Side-chain swaps in a minibinder against a bacterial NTF2 family protein

The starting design is a helical minibinder of 89 residues, modelled against a bacterial protein of the nuclear transport factor 2 family. Its second and third helices lie across the target's strands, and a preceding loop reaches into a cavity. All structures and effects described here are computed by prediction, and none has been confirmed by experiment.

Target: MQPEEIRAIIKQAGDAWVKEDAEAFASLFGQEGEFIVPGNRWVGRDTIRDVAEGFFKSYSNIKVEIKQIIIEGDRAAVEWYWEDREDATNRLNRADDAIVIEFKNDQIVRFREYIDTQTWGG

Starting design: GSEDSEDEEDEGDFRFRRRFPFRYGYSEEDLEEEIDANKQAIRFLKRMMESDDPSPEDQEVLEAMIEKVERQLEEYEKLLKELKEKKKK

Modelled complex:
């Protein structure tokens, strides 16, 4: 893939979270693409969409600011700033997410987030 | 204190400290796969620092990312060790 295509997909992923658009996020993945976070792994667009929809039922005011995208071949290392609000408590959560992404055929095959729970919320 | 009665409380803890729900019942195989993936991620990030002549800003980002991956790797290694001790006994 060309670097500008990789950057566009990463921007679309961030925008999908900001717009609370689960279908937009899931559609970036290949059919058997993987979304991985600490403690969990989801496979396939339908499952990934359902995960994002579930998140939006409990969290709002999502902000994503891409700080850096570093590309090598069909892989990217991404740091983005994240904010959300937990609806039940009004707690504001912030983090710098580290993400390693693998691409194939213009689609995400693996989106692996590293969310540091020790710096979260503090 | 190495007892078999440990897994009941994990669901309560993850809801307060995790952005996404923690999957119930992590297997040894799941943890081994994630540990291997994290080791590969660290190699990838280190190669980017060493081979691609990154800007000072990119190097700083890559170092921070490696630290986060190493912390998760350590957590998974601890969990795997605990699971193996429970199953051996």
């Amino acid at each position: 893939m060309q670097p500008e295509e990789i950057r566009a997909i990463i921007k679309q992923a961030g925008d999908a979270w900001v717009k609370e658009d689960a279908e937009a996020f899931a559609s970036l993945f290949g059919q058997e693409g993987e979304f991985i976070v600490p403690g969990n792994r989801w496979v396939g667009r339908d499952t990934i969409r359902d995960v994002a929809e579930g998140f939006f039922k409990s969290y709002s005011n999502i902000k994503v600011e891409i700080k850096q995208i570093i590309i090598e071949g069909d892989r990217a290392a991404v740091e983005w700033y994240w904010e959300d609000r937990e609806d039940a408590t009004n707690r504001l959560n912030r983090a710098d997410d580290a993400i390693v992404i693998e691409f194939k055929n213009d689609q995400i095959v693996r989106f692996r987030e590293y969310i540091d729970t020790q710096t979260w919320g503090g | 204190g190495s007892e078999d009665s440990e897994d009941e409380e994990d669901e309560g803890d993850f809801r307060f400290r995790r952005r996404f729900p923690f999957r119930y019942g992590y297997s040894e195989e799941d943890l081994e796969e994630e540990i291997d993936a994290n080791k590969q991620a660290i190699r990838f990030l280190k190669r980017m620092m060493e081979s691609d002549d990154p800007s000072p800003e990119d190097q700083e980002v890559l170092e921070a990312m490696i630290e986060k991956v190493e912390r998760q790797l350590e957590e998974y290694e601890k969990l795997l060790k605990e699971l193996k001790e429970k199953k051996k006994k």

Swaps always refer to the binder. Design 1 combines F44Y and L45N in the second helix. The binder's Phe44 rests against target Glu72, Arg75, Ala76 and Val100, while its Leu45 grazes target Ala77. Predicted affinity falls sharply, and the starting design remains the running best. The complex cannot be modelled reliably, so new contacts are unknown; both swaps add polar groups, which may be costly to bury.

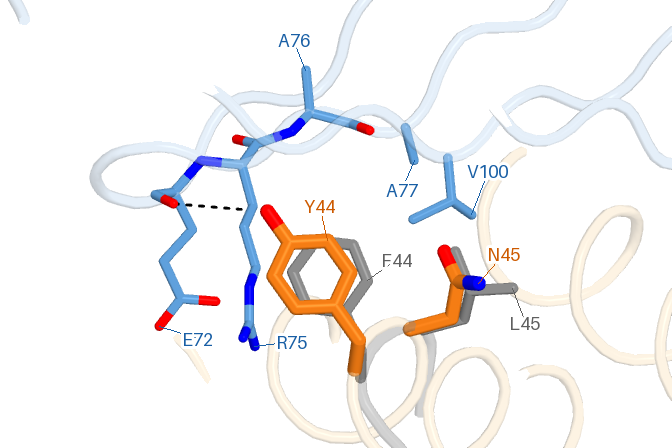
F44Y and L45N near target Glu72, Arg75, Ala76, Ala77 and Val100, with old side chains gray, new ones orange and target residues blue. The close-ups each come from a single predicted structure, whose polar contacts are dashed; the description keeps to bonds found in a majority of the models.

Design 2 pairs P21G with A37I. The binder's Pro21 makes a backbone hydrogen bond to target Asn40, and its Ala37 just reaches target Arg112. The pair ranks far worse, with no dependable placement. Glycine may loosen the loop, or isoleucine may crowd the helix face.

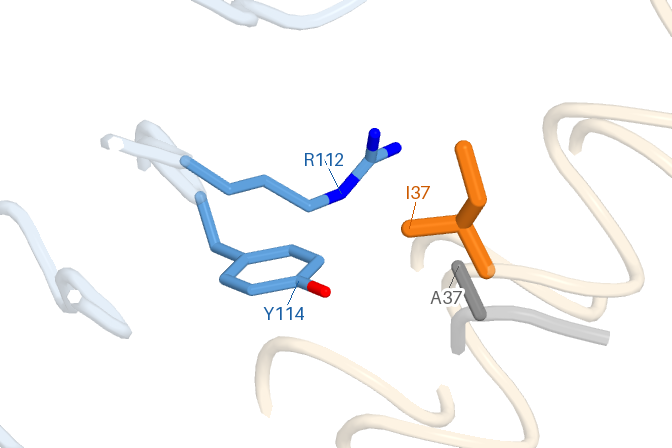
A37I beside target Arg112 and Tyr114.

Design 3 makes F16Y and M48F. The binder's Phe16 has no consistent target contact, whereas its Met48 lies against target Ile70, Ile71 and Ala77. Computed binding goes up, and this becomes the running best. Tyr16 brushes target Thr117, Phe48 keeps only target Ile70, and binder Glu33 gains a salt bridge to target Arg41. A rigid ring may suit the nonpolar Ile70, but the contacts do not single out either swap.

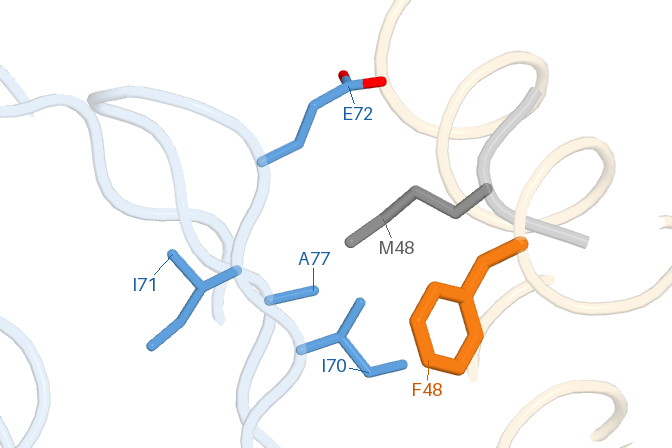
M48F with target Ile70, Ile71, Glu72 and Ala77.

In design 4 the swaps are R15D and F44I. Binder Arg15 skims target Thr117 and Gln118, and binder Phe44 covers target Glu72, Arg75, Ala76 and Ala77. The combination is predicted to be severely damaging and yields no reliable arrangement. Isoleucine may cover too little surface, although the charge reversal could also contribute.

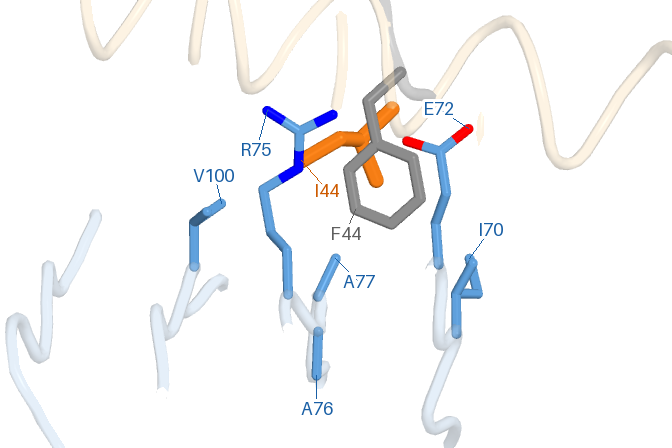
F44I laid onto the earlier design's pose, with target Glu72, Arg75, Ala76 and Ala77.

Design 5 introduces N38Y and M65F. The binder's Asn38 hydrogen-bonds to target Tyr114, and its Met65, in the third helix, meets target Glu79 and Ala98. Predicted affinity decreases greatly. The binder's position becomes uncertain, perhaps because one or both rings are too bulky to fit against the sheet.

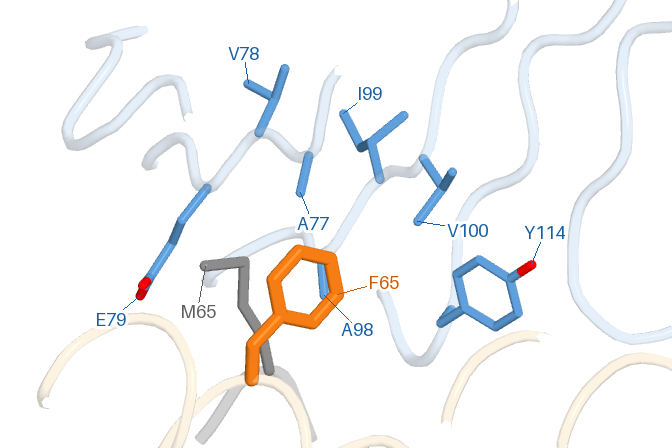
M65F among target Ala77, Glu79, Ala98 and Tyr114.

Design 6 tests E33R and L62I. Binder Glu33 forms the salt bridge with target Arg41, and binder Leu62 touches target Ile70. It ranks better, and both swaps are carried forward. Ile62 retains the nonpolar contact, while Arg33 lies against target Arg41 despite their like charges. Arginines can stack, but the contacts do not readily explain the gain.

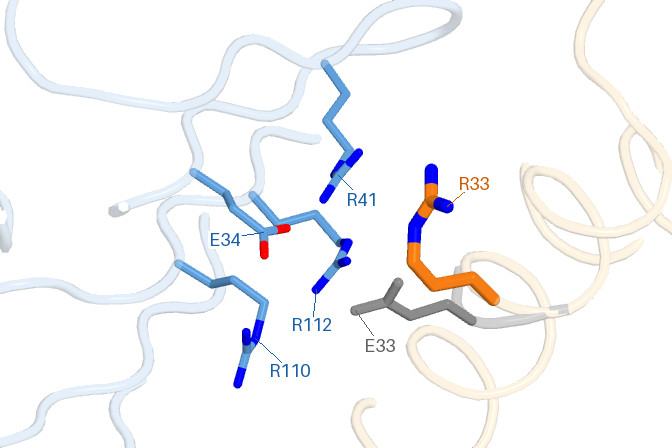
E33R near target Arg41, Arg110 and Arg112.

Design 7 carries F20W and M65L. The binder's Phe20 sits in the cavity among target Trp17, Phe35, Val37, Trp42, Val51, Phe55 and Ile115, and its Met65 spans target Ala77, Glu79 and Ala98. Computed binding goes down steeply. Trp20 gains a hydrogen bond to target Glu113 but loses Ile115, and Leu65 loses target Ala77. The larger ring may fit poorly, or the sheet may prefer slender methionine to both leucine and phenylalanine.

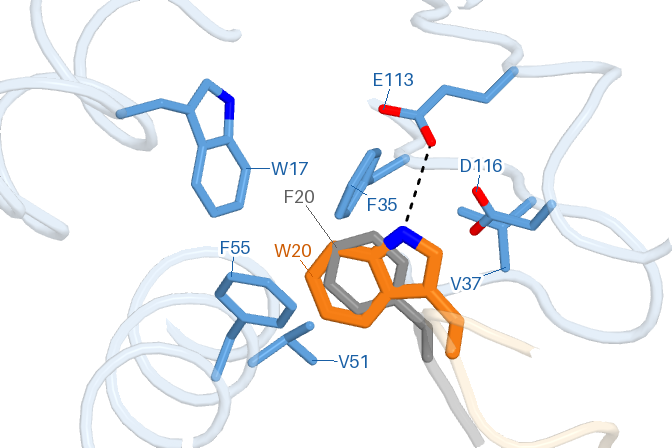
F20W with target Trp17, Phe35, Val37, Val51, Phe55 and Glu113.

Design 8 joins N38A to A41S. Binder Asn38 holds the hydrogen bond to target Tyr114, and binder Ala41 lightly contacts target Val100. The pair is predicted to be advantageous and enters the running best. Ser41 now supplies the bond and lies against Tyr114, which Ala38 only grazes. Binder Gln72 regains a contact with target Pro38, though binder Phe20 loses target Trp17 and Ile115. Moving the polar partner one helical turn along may allow a closer fit.

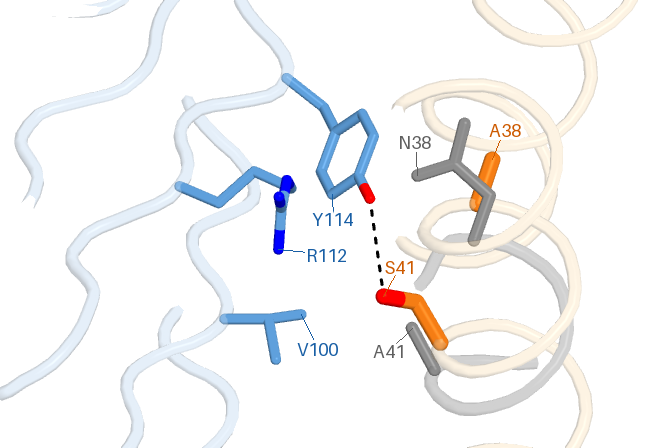
A41S and N38A with target Val100, Arg112 and Tyr114.

Design 9 applies F22L and K68R. The binder's Phe22 leans on target Pro38 and Gly39, while its Lys68 pairs with target Glu79 and touches Asp96, Ala98 and Asp116. Predicted affinity falls. Arg68 keeps the salt bridge and bonds to the backbone of target Asp96, but leaves Ala98; Leu22 only skims target Pro38 and Asn40. A flat ring plausibly covers this target loop better.

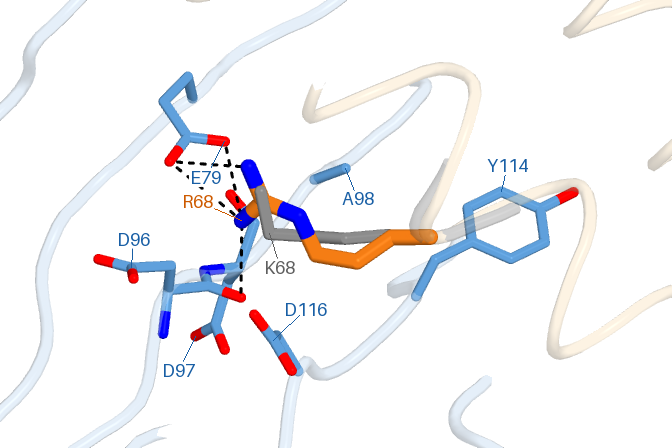
K68R with target Glu79, Asp96, Ala98 and Asp116.

Design 10 combines E34H and A37I. Both original binder residues engage target Arg112, Glu34 through a salt bridge and Ala37 through packing. The design ranks far worse. His34 lies against target Arg41 instead, Ile37 touches target Ile36 and Arg112, and binder Lys68 loses its bridge to target Glu79. Lost charge pairing and added bulk are both possible causes.

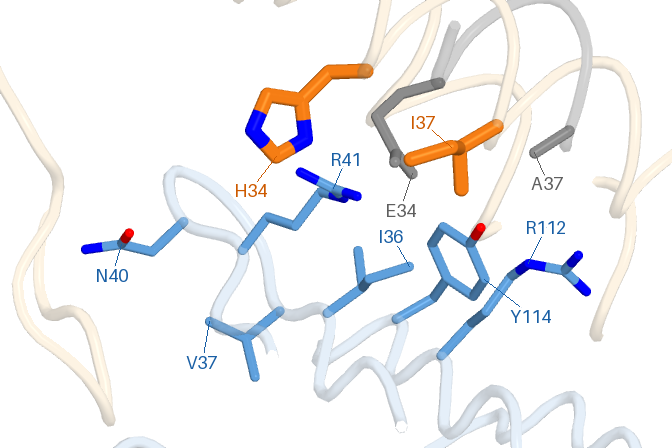
A37I and E34H near target Ile36, Arg41 and Arg112.

The swaps in design 11 are R19H and F44I. Binder Arg19 runs along target Phe55, Trp82 and Ile115 and forms salt bridges with Asp97 and Glu113; binder Phe44 now also reaches target Ile70. Predicted affinity decreases sharply. His19 meets only target Phe55 and Asn93, Ile44 meets only target Arg75, and binder Arg23 loses its backbone bond to target Gly39. Histidine probably lacks the reach and charge to serve the cavity's acids.

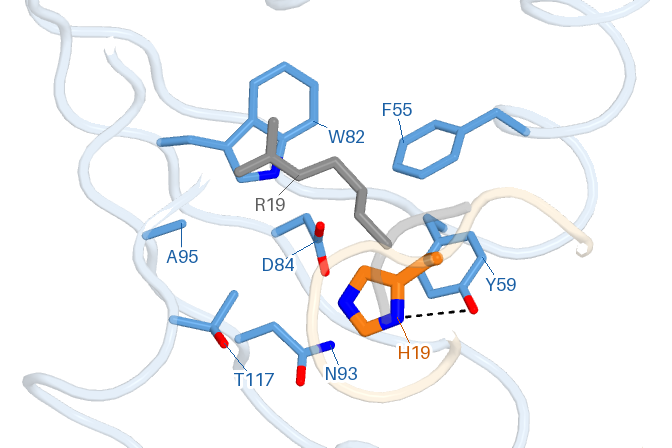
R19H with target Phe55, Trp82 and Asn93.

Design 12 makes F44M and V69S. The binder's Phe44 covers the target patch from Ile70 to Ala77, and its Val69 rests on target Tyr114. These swaps are predicted to be highly damaging, leaving no trustworthy model of the complex. Methionine may be a poor stand-in for a flat ring, and serine gives up nonpolar surface.

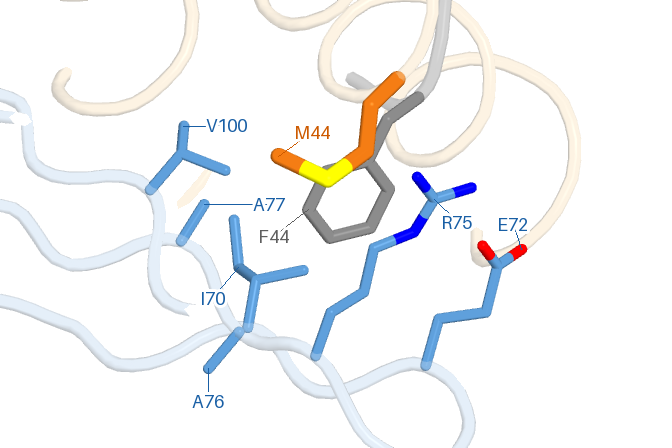
F44M laid onto the earlier design's pose, with target Ile70, Glu72, Arg75, Ala76 and Ala77.

Design 13 pairs A37I with L45A. Binder Ala37 abuts target Arg112, and binder Leu45 just reaches target Ala77. Computed binding goes down by a wide margin. Ile37 still meets Arg112, but Ala45 has no consistent contact and binder Phe44 loses target Ala76. The recurrence of A37I in lower-ranked designs suggests crowding, though shortening residue 45 could also matter.

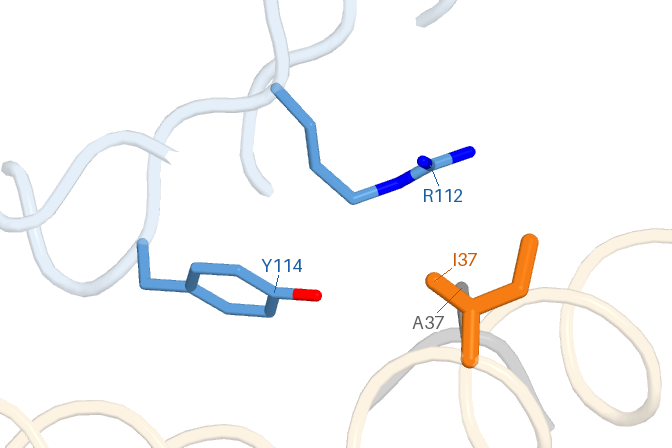
A37I next to target Arg112 and Tyr114.

Design 14 introduces L45M and R71K. The binder's Leu45 grazes target Ala77, and its Arg71 forms a salt bridge with target Asp116. The swaps are predicted to be tolerated, ranking about level with the running best, and are not kept. Met45 settles against target Ile70 and Ala77, while Lys71 makes no lasting contact. Added packing may offset the lost bridge, or neither may matter much.

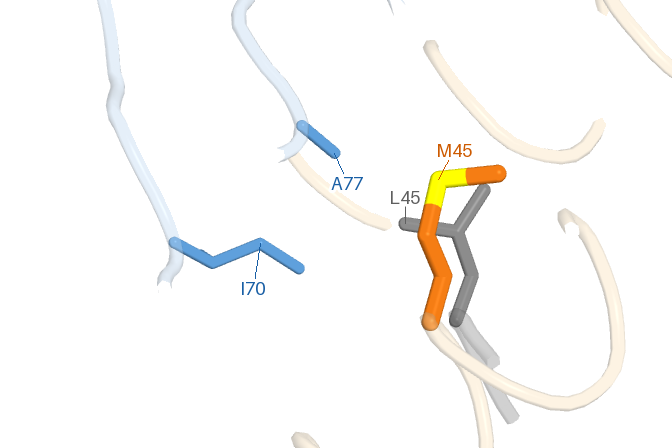
L45M with target Ile70 and Ala77.

Design 15 tests Y26F and F44I. Binder Tyr26 lies over target Gly39, and binder Phe44 occupies its patch between target Ile70 and Ala77. This design ranks worse. Phe26 touches target Gly39 and Asn40, whereas Ile44 again keeps only target Arg75. Reduced coverage at position 44 is the likelier cause.

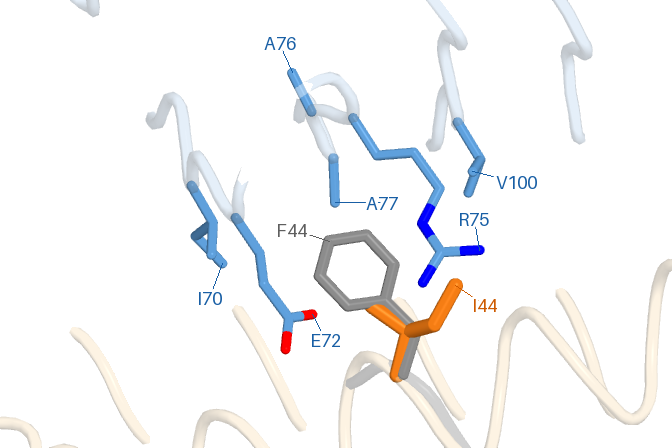
F44I with target Ile70, Glu72, Arg75, Ala76 and Ala77.

Design 16 carries E34K and F44L, replacing the binder's acidic partner for target Arg112 and its ring beside target Arg75. Predicted affinity falls steeply. No dependable placement emerges; lysine would be expected to repel Arg112, and leucine offers less surface than phenylalanine.

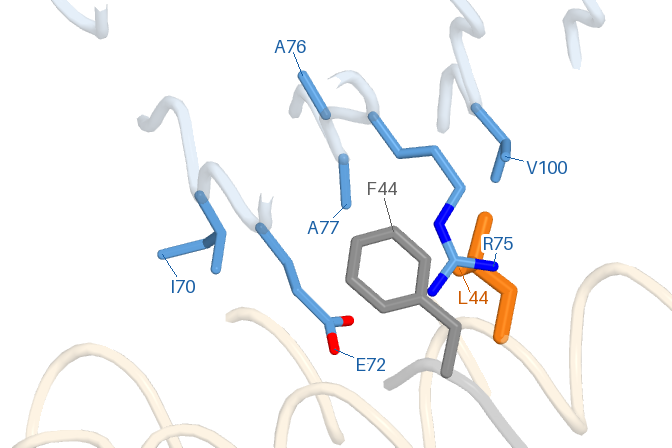
F44L near target Ile70, Glu72, Arg75, Ala76 and Ala77.

In design 17 the swaps are A37L and F48H. The binder's Ala37 contacts target Arg112, and its Phe48 contacts target Ile70. Computed binding goes down greatly. Leu37 reaches target Arg110 and Arg112, and His48 stays on Ile70, but binder Ser41 loses its hydrogen bond to target Tyr114. Extra bulk may displace the helix, and polar histidine may suit Ile70 less well.

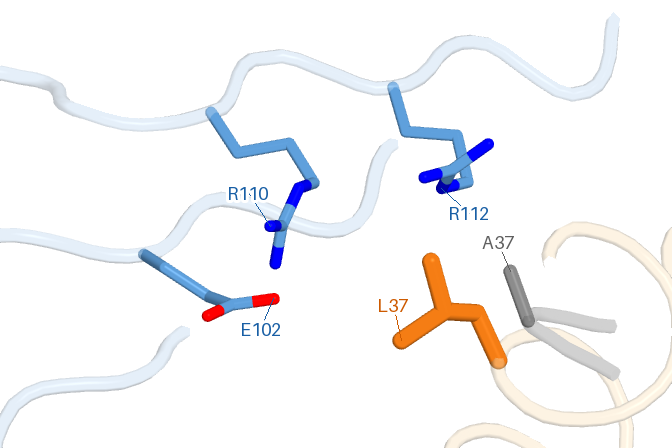
A37L with target Glu102, Arg110 and Arg112.

Design 18 combines R19A and E34W. Binder Arg19 pairs with target Asp97 and Glu113, and binder Glu34 with target Arg112. The result ranks far worse and cannot be positioned with confidence. Neither replacement can form a salt bridge, which plausibly accounts for the loss.

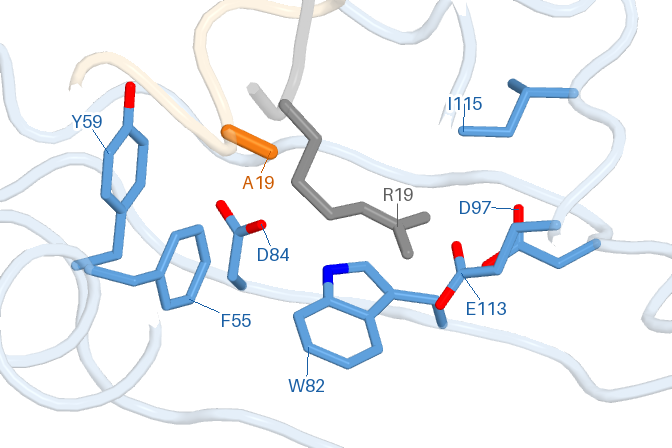
R19A among target Phe55, Trp82, Asp97, Glu113 and Ile115.

Design 19 makes F44V and Y76W. The binder's Phe44 spans target Ile70, Glu72, Arg75, Ala76 and Ala77, and its Tyr76 hydrogen-bonds to the backbone of target Gly39. Predicted affinity decreases greatly. Val44 only brushes target Arg75, and Trp76 trades the bond for contact with target Pro38. Binder Phe48 extends to target Glu72 and Ala77, apparently without compensating.

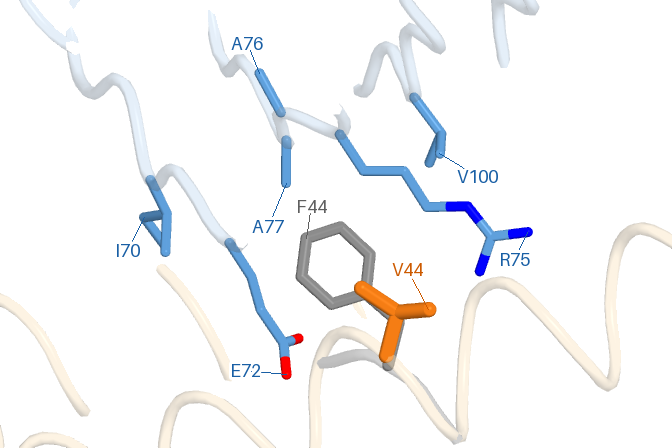
F44V with target Ile70, Glu72, Arg75, Ala76 and Ala77.

The best design overall is design 8, which carries F16Y, E33R, N38A, A41S, M48F and L62I. It ranks far better than the start, and its interface is predicted with confidence.

Final design: GSEDSEDEEDEGDFRYRRRFPFRYGYSEEDLEREIDAAKQSIRFLKRFMESDDPSPEDQEVIEAMIEKVERQLEEYEKLLKELKEKKKK

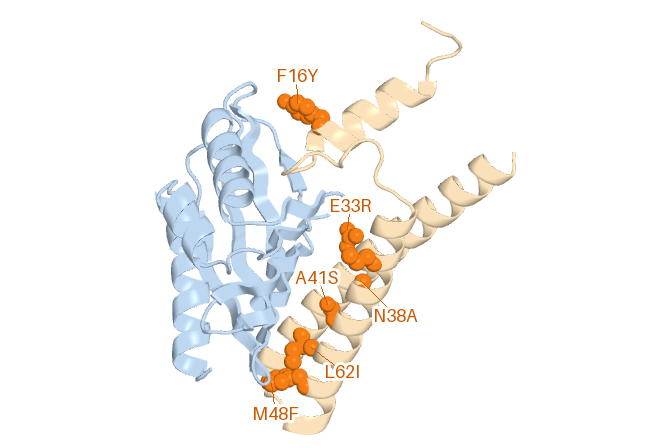
The whole final complex, with the target pale blue, the binder pale orange and side chains that differ from the start as orange spheres.

Because every swap comes with a partner, preferences at single positions remain inferences. In the binder's loop, the predictions favor a long cation, Arg19, reaching target Asp97 and Glu113, with Phe20 in the hydrophobic cavity and Phe22 over target Pro38 and Gly39. On the second helix they favor acidic Glu34 for target Arg112, small residues at 37 and 38, and Ser41 bonding to target Tyr114. Binder Phe44 covers the target patch from Ile70 to Ala77, and binder Phe48 and Ile62 give nonpolar contact to Ile70. On the third helix, the favored design keeps flexible Met65 against the sheet, Lys68 paired with target Glu79, Val69 on target Tyr114 and Tyr76 bonded to target Gly39.

The predictions disfavor designs that replace binder Phe44, enlarge Ala37, remove the native charge at 19 or 34, or exchange Met65 for a branched or aromatic residue. An added hydrogen bond or contact does not by itself secure a better rank.